# A minibinder against an Integrase_H2C2 domain-containing protein

The target is an Integrase_H2C2 domain-containing protein from Trichonephila inaurata madagascariensis, possibly just one domain of it.

Target sequence: MAREQQKDSQLQDILAGSCPSSLVLQPFPVGQPPITLHCDVSTDHIRPFVPVIFRWEIFNNLHALSRPGVRASLKMVAERYVWPAMRQDVALWARTCLQCQSSKVARHTRSEIGKFELPSSRF

Starting binder sequence: SREERIRELLEEALAAETKEEREEILRELEEELKGYEEWEHVMNRLRELVEEAANITELAEESESEEWARDLRELAEDTRDEAKEVLAKAIAAQ

This is the structural model for those sequences.
């Protein structure tokens, strides 16, 4: 995670002050040899900033455990992680989860090509 | 009062149906918040919450599942309530 933060353009824009954000990011040394991990300290819990490339994987790993509703999914993710517009990403991904939707009548969505295709994330 | 106007502007921004209307109200809200302690940080947070609430509401309206639509509407309401709490704390800090 810390190494991918260095490549994440959204994080770099926030750190440079060129992108307004409500996050309060502070650097923390992690690992051996130490590398900087940026975390949000705006709340009582220190949470790492998640690079864009890991956001879906984190959501999917937590959501797949019990397939909870959107609010419960957000709670599971938000207690450990932070990123900009996280609520709407989780809302979108939970809504488009094919396994959660398969308990409904399947007449409005049918994917024959890729059951593992990631939903499009646009923010 | 200035505080009453600020609260009214947030309510209007949260209720705005179009992005253009929402952005105009948020610009007005920003002008009223200038001079408050930490106003830039507060405004950044309010913009984020207002935008997220609107986007989640849109996802709820697009949902063909009534169960998902209800869940999404509840999340949007939670998001709007958080925006009101952020503002209330900023006013109280004055």

Every structure and binding outcome here comes from prediction, not measurement.

## Polar contacts on helices 3 and 4

Round 1 makes Glu48His/Ser63Gln in the starting binder, the first baseline. Glu48, on helix 3, hydrogen-bonds to target Ser22, including its backbone, and loop residue Ser63 grazes target Arg95. Following these mutations, the complex shows greatly impaired predicted binding. No reliable pose emerges. Histidine may be unable to reproduce the carboxylate's hydrogen bonds, but the two effects cannot be separated.

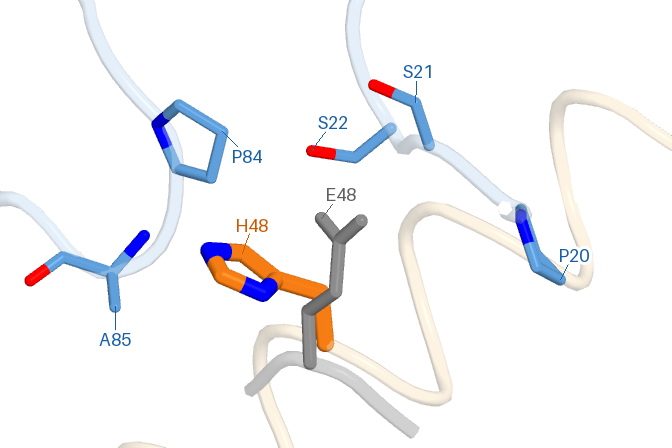
Glu48His near target Pro20, Ser21 and Ser22, with the old side chain in gray, the new one in orange and target residues in blue. Throughout, dashed lines are the polar contacts of just the one model drawn; the text counts only contacts that most of the models share.

Round 2 makes Asp71Thr/Asp78Gln on helix 4. Binder Asp71 touches target Val70 and hydrogen-bonds to its backbone, while Asp78 forms a salt bridge with target Arg71. Predicted affinity is severely compromised. The model cannot place the variant with confidence. Removing two negative charges beside an arginine is a plausible cause.

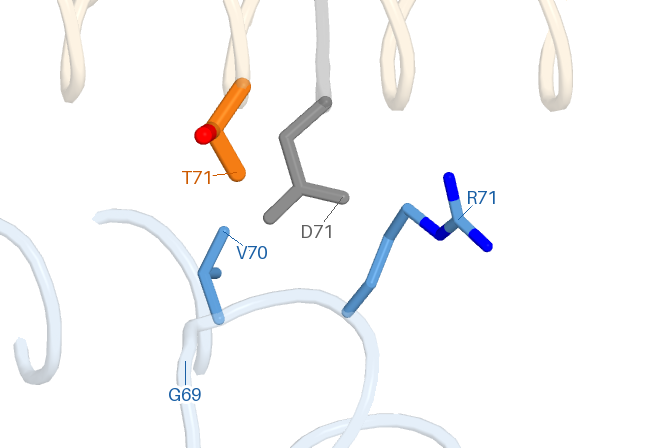
Binder mutation Asp71Thr beside target Gly69, Val70 and Arg71.

## The middle of helix 3

Round 3 makes Ile56Lys, replacing a side chain that rests against target Arg87 and Gln88. The binder ends up binding much worse in the prediction, and its position is uncertain. Lysine probably suffers twice, giving up a branched hydrophobic surface and bringing positive charge toward Arg87.

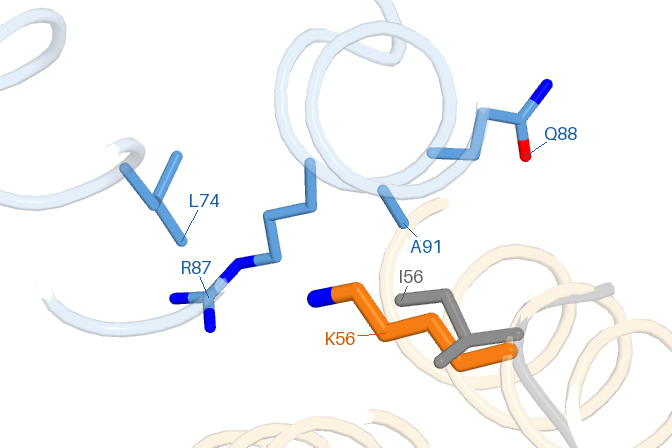
Ile56Lys, overlaid on the earlier design's pose, with target Leu74, Arg87, Gln88 and Ala91.

Round 4 makes Glu52Phe. Glu52 lies against target Ala85 and Arg87 and hydrogen-bonds to the Arg87 backbone. Computationally, this binder compares very unfavorably with the baseline. There is no dependable pose to inspect, but a phenyl ring cannot replace that hydrogen bond and may be too bulky so near the target's main chain.

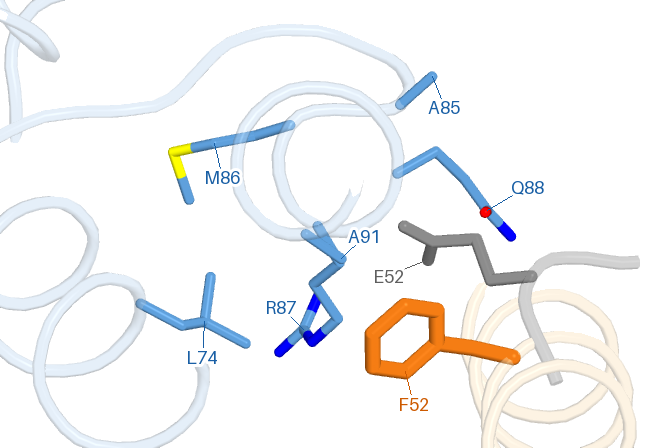
Glu52Phe near target Ala85, Met86, Arg87 and Gln88.

Round 5 makes Leu59Ala, shortening a side chain that meets target Ala91, Leu92 and Arg95. Built from the baseline, the variant is predicted to be the weaker binder. Its placement is unresolved. A lone methyl group likely leaves this largely hydrophobic patch uncovered.

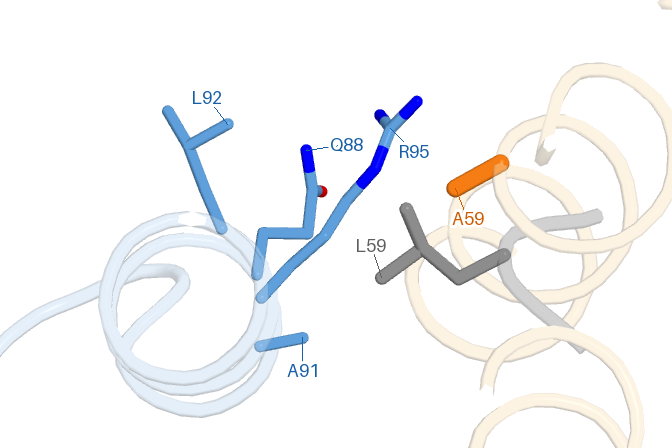
Leu59Ala facing target Gln88, Ala91, Leu92 and Arg95.

## The paired helices and their connecting loop

Round 6 makes Trp68Glu/Leu75Glu on helix 4. Trp68 covers target Val70 and Ala94, and Leu75 leans on target Arg71. With both mutations, the complex shows impaired predicted binding. No trustworthy pose results. Although the target has several arginines here, added negative charge apparently does not make up for two lost hydrophobic side chains.

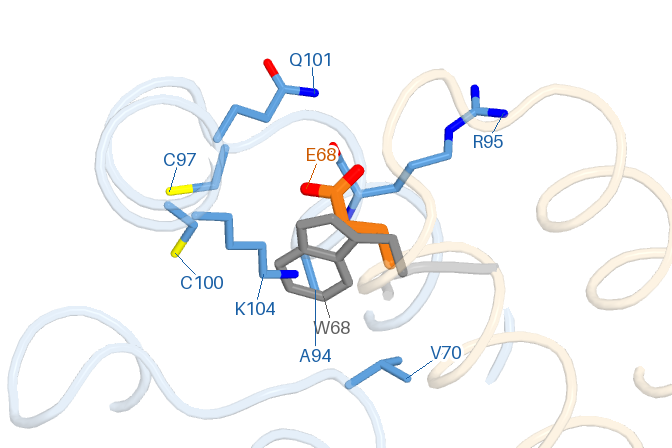
Trp68Glu near target Val70, Ala94, Arg95 and Gln101.

Round 7 makes Ile56Arg/Leu75Trp, changing the residue against target Arg87 and Gln88 and the one against target Arg71. The predicted affinity is heavily compromised, and the binding mode is unclear. Arginine repeats the positive charge of round 3, which could be enough to explain the loss, so this says little about tryptophan at 75.

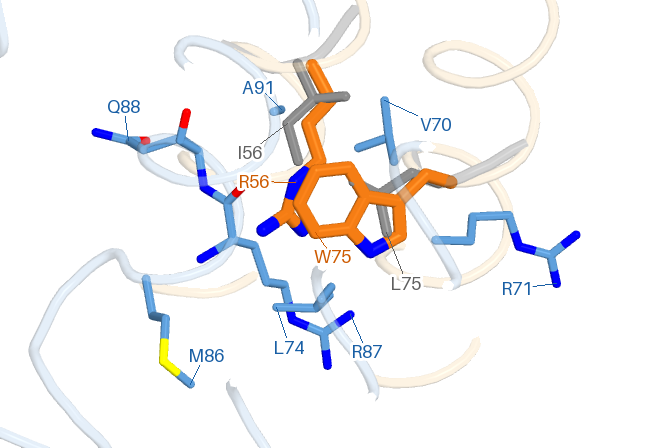
Leu75Trp and Ile56Arg, overlaid on the earlier design's pose, with target Val70, Arg71, Leu74, Arg87, Gln88 and Ala91.

Round 8 makes Asn55Glu on helix 3, where Asn55 touches and hydrogen-bonds to target Gln88. The binder is expected to bind worse. Glu55 still touches Gln88, but without the hydrogen bond. Binder Glu52 also loses its Ala85 contact and its bond to the Arg87 backbone, and Ile56 leaves Gln88. The longer, charged side chain seems to unsettle its neighbors.

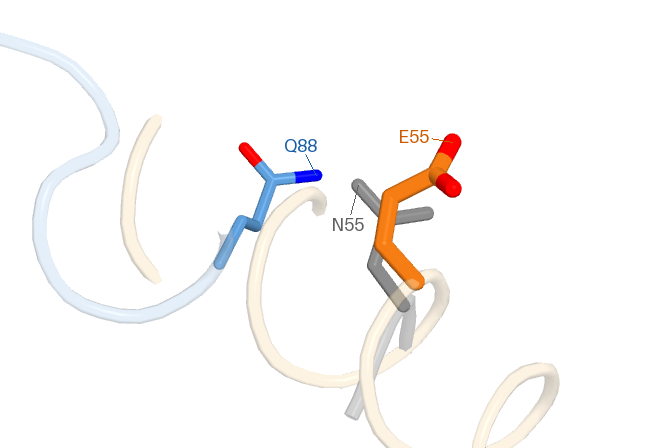
Asn55Glu beside target Gln88.

Round 9 makes Ser63Phe/Glu67Tyr. Loop residue Ser63 only brushes target Arg95, and Glu67, on helix 4, only brushes target Lys104. In the computation, the variant compares unfavorably with the baseline. It has no well-defined pose, and such faint original contacts do not explain the loss.

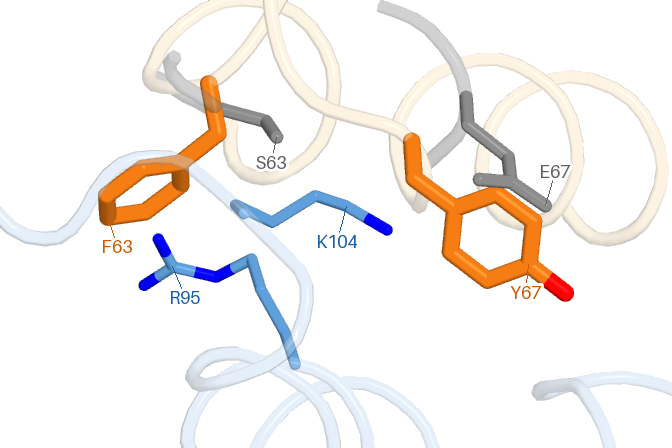
Glu67Tyr and Ser63Phe, overlaid on the earlier design's pose, with target Arg95 and Lys104.

Round 10 makes Ser63Thr/Leu75Phe. Ser63 hardly reaches target Arg95, and Leu75 contacts only target Arg71. This variant is predicted to be the stronger binder and becomes the baseline. Thr63 sits against Arg95 and hydrogen-bonds to it, while Phe75 spans target Val70, Arg71, Leu74, Arg87 and Ala91. Binder Glu52 gains a bond to the target's Met86 backbone, though binder Asp71 and Leu72 let go of Val70. The ring plausibly fills space that leucine leaves open, but both mutations may contribute.

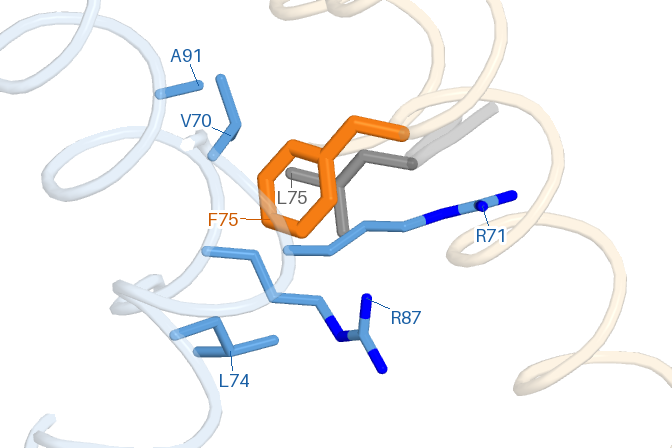
Leu75Phe among target Val70, Arg71, Leu74, Arg87 and Ala91.

## Around target Arg87

Round 11 makes Glu52Asp. In the current baseline, Glu52 contacts target Ala85, Arg87 and Gln88 and hydrogen-bonds to the backbone of Met86, Arg87 and Gln88. Following the mutation, the complex shows improved predicted binding, and Asp52 is carried forward.

Asp52 stays against Arg87 and Gln88 and hydrogen-bonds to Gln88, giving up the backbone bonds. Binder Leu49 now touches Arg87 and Glu82 forms a salt bridge with it, while Ile56 loses Gln88 and Ala91 and Phe75 loses Arg71. This mixed exchange does not clearly explain the gain. A shorter acid may simply fit better, consistent with the poor result for phenylalanine.

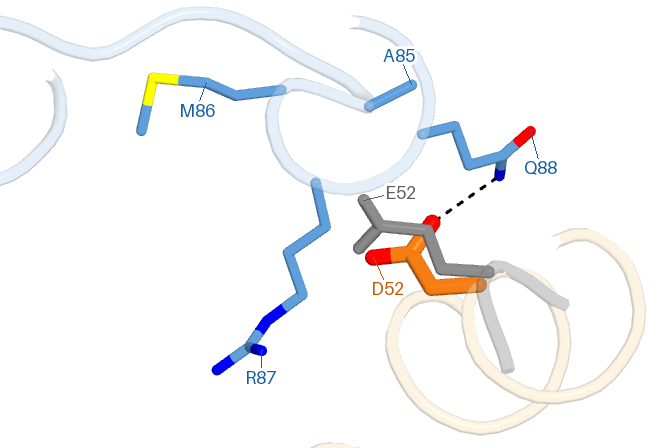
Glu52Asp beside target Ala85, Met86, Arg87 and Gln88.

Round 12 makes Glu67Asp/Thr79Ser on helix 4. Glu67 has no persistent target contact, and Thr79 hydrogen-bonds to target Arg87. Predicted affinity is improved, and both mutations join the baseline. Asp67 likewise makes no lasting contact, and Ser79 keeps the hydrogen bond. Ile56 regains Gln88 and Ala91 and Phe75 regains Arg71, while Leu49 leaves Arg87. The smaller side chains may let the helices settle more snugly, though neither mutation is tested alone.

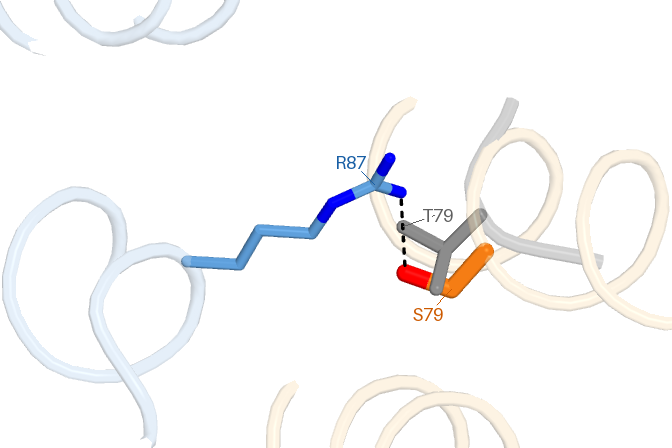
Thr79Ser next to target Arg87.

## The loop and the start of helix 4

Round 13 makes Thr63Gln/Trp68Asn. Thr63 rests on target Arg95, and Trp68 now lies across target Ala94, Leu98 and Gln101. The binder ends up binding far worse in the model. Gln63 still meets Arg95, but Asn68 holds no stable contact, and distant Glu48 loses its bond to the target's Ser22 backbone. Losing the broad indole surface is the likelier cause.

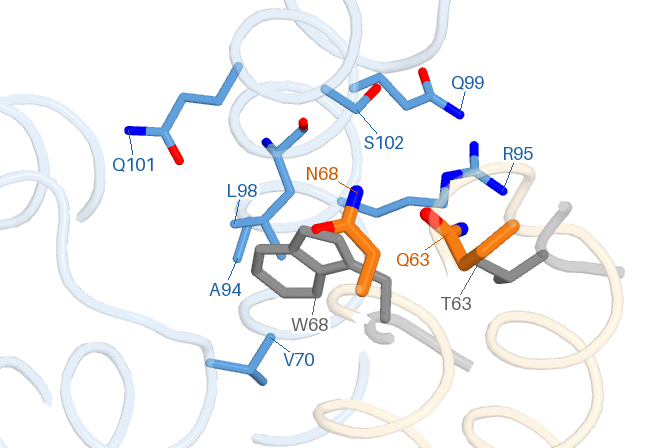
Trp68Asn and Thr63Gln near target Ala94, Arg95, Leu98 and Gln101.

Round 14 makes Thr63Trp/Trp68Ile, replacing the same residues over target Arg95 and over Ala94, Leu98 and Gln101. Computationally, the variant falls well below the baseline. Trp63 reaches Arg95 and Gln99, but Ile68 retains only Leu98. Binder His41 picks up target Val24, and binder Asp71 bonds to the Val70 backbone. However, Glu48 loses the Ser22 backbone, Ile56 loses Gln88 and Leu72 loses Arg95. Hydrophobicity alone may not suffice at 68, and a tryptophan in the loop does not appear to compensate.

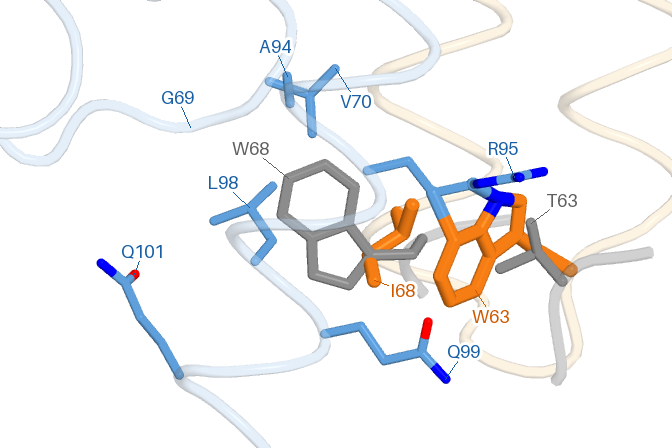
Trp68Ile and Thr63Trp near target Ala94, Arg95, Leu98, Gln99 and Gln101.

Round 15 makes Leu72Val, shortening the helix 4 residue that contacts target Ala91 and Arg95. The variant is predicted to be much the weaker binder. Val72 merely skims target Val70. Thr63 also loses Arg95, Ser79 its bond to Arg87, and Glu48 its bond to the Ser22 backbone. Leucine's reach seems to help seat the whole interface, and valine's lower helix propensity may add to the cost.

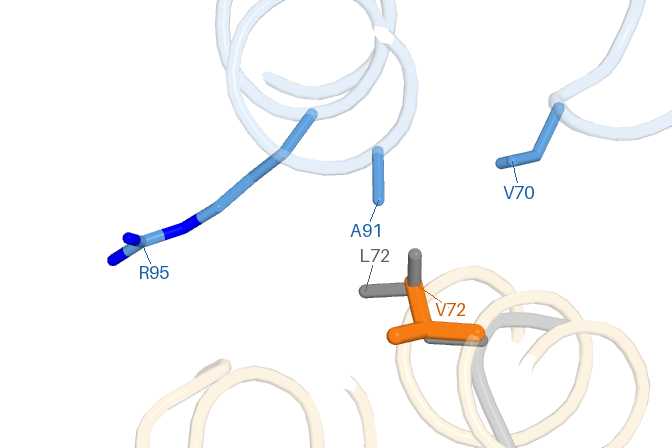
Leu72Val with target Val70, Ala91 and Arg95.

## The rim of the interface

Round 16 makes Gly35Ser/Glu48Ser. Gly35 is in a loop with no regular target contact, while Glu48 hydrogen-bonds to target Ser22 and its backbone. Following these mutations, the complex shows impaired predicted binding. Ser35 stays clear of the target, and Ser48 scarcely reaches Ser22. Binder Arg45 also leaves Ser22, and the removal of its like-charge approach to target Arg87 does not rescue the variant. As in round 1, glutamate's hydrogen bonds are probably missed, although an effect of losing the loop glycine cannot be excluded.

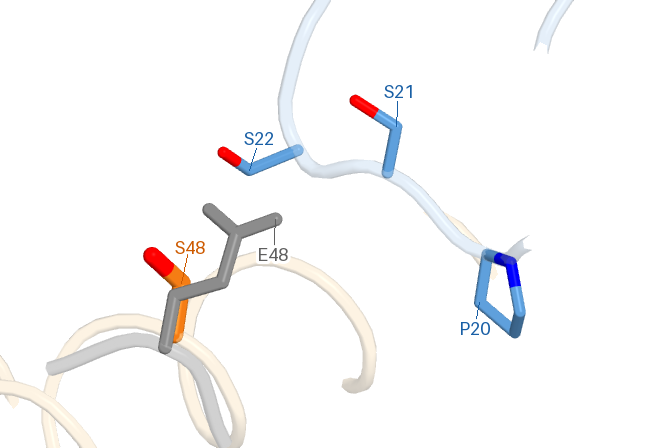
Glu48Ser near target Pro20, Ser21 and Ser22.

Round 17 makes Thr63Ser/Glu74Ile. Thr63 contacts target Arg95, and binder Glu74, on helix 4, forms a salt bridge with target Arg71. Predicted affinity is compromised. Ser63 makes only glancing contact with Arg95, which Leu59 also loses, and Ile74 touches Arg71 without any charge pairing. Either the missing methyl group or the missing salt bridge could account for the decline.

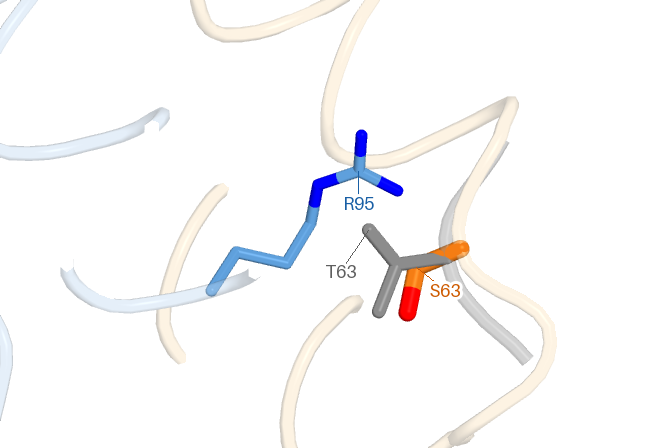
Thr63Ser beside target Arg95, with the old binder overlaid on the new pose.

Round 18 makes Asn55Leu/Glu74Asp. Asn55 hydrogen-bonds to target Gln88, and binder Glu74 pairs with target Arg71. The binder is expected to bind far worse. Leu55 touches Gln88 but cannot hydrogen-bond through its side chain, and Ile56 loses Gln88, as in round 8. Asp74 makes a backbone hydrogen bond with Arg71 in place of the salt bridge. Both mutations may contribute, and aspartate seems too short here despite keeping the charge.

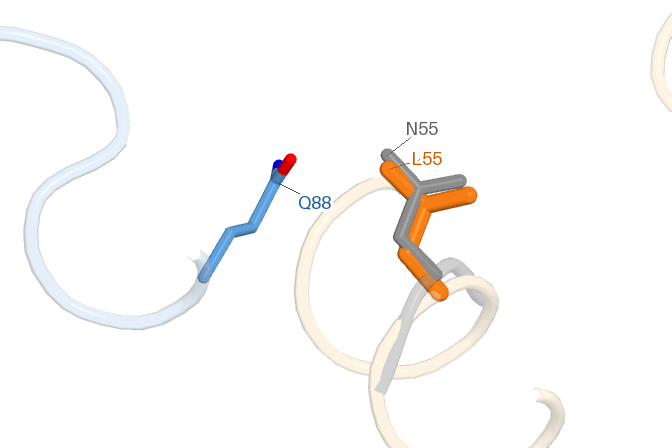
Asn55Leu against target Gln88.

Round 19 makes Asp78Arg, reversing the charge of a helix 4 residue that forms a salt bridge with target Arg71. Computationally, this binder compares very unfavorably with the baseline. No convincing pose is found. Attraction to Arg71 presumably turns into repulsion, which fits the loss in round 2, where this acid is also removed.

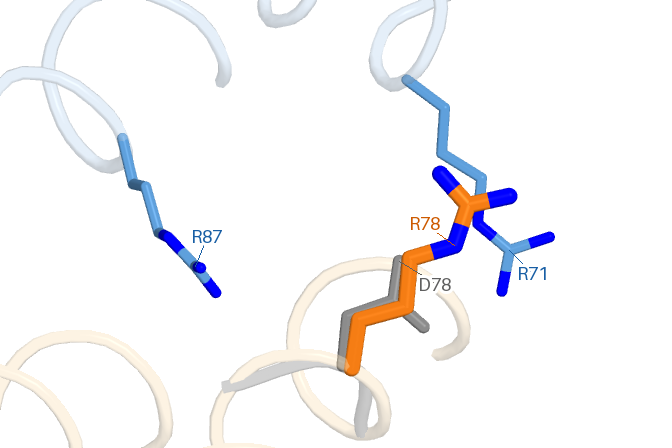
Asp78Arg, overlaid on the earlier design's pose, with target Arg71 and Arg87.

## What the target wants

The best design overall is the round 12 baseline, carrying Glu52Asp/Ser63Thr/Glu67Asp/Leu75Phe/Thr79Ser. It is predicted to bind far better than the starting binder, with a confidently modelled interface.

Final binder sequence: SREERIRELLEEALAAETKEEREEILRELEEELKGYEEWEHVMNRLRELVEDAANITELAEETESEDWARDLREFAEDSRDEAKEVLAKAIAAQ

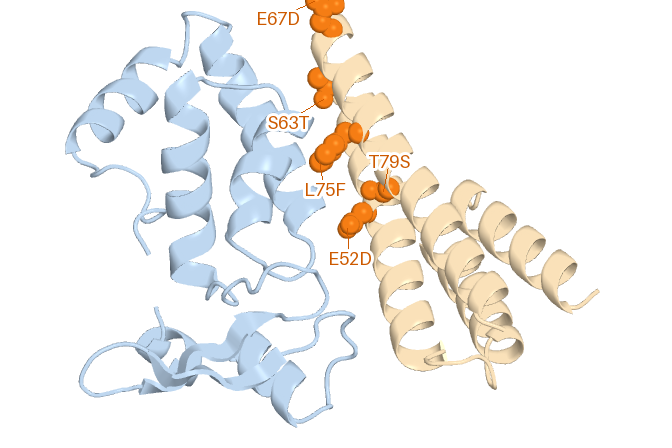
The whole final complex, with the target in pale blue, the binder in pale orange and side chains that differ from the start as orange spheres.

The predictions favor a hydrophobic center on binder helices 3 and 4. Ile56, Leu59 and Leu72 gather around target Ala91 and the neighboring Arg87, Leu92 and Arg95. Phe75 bridges from target Val70 and Leu74 to Arg87 and Ala91, and Trp68 covers target Ala94, Leu98 and Gln101. The evidence is most direct at 56, 59 and 72, since 68 and 75 change only alongside other positions.

Around that center, the predictions favor polar side chains of the right length. Binder Glu74 and Asp78 pair with target Arg71, Glu82 and Ser79 engage target Arg87, and Asp52 and Asn55 hydrogen-bond to target Gln88. At one end, binder Asn44 and Glu48 hold the target loop from Pro20 to Ser22, and at the other, the small Thr63 rests on target Arg95. The acids are not interchangeable: aspartate is preferred at 52, while glutamate appears to suit 74.

The changes to avoid, according to the predictions, are positive charge at 56 or 78, an aromatic ring at 52, smaller side chains at 59 or 72 and probably 68, and substitutions that give up the hydrogen bond at 55 or, less certainly, those at 48.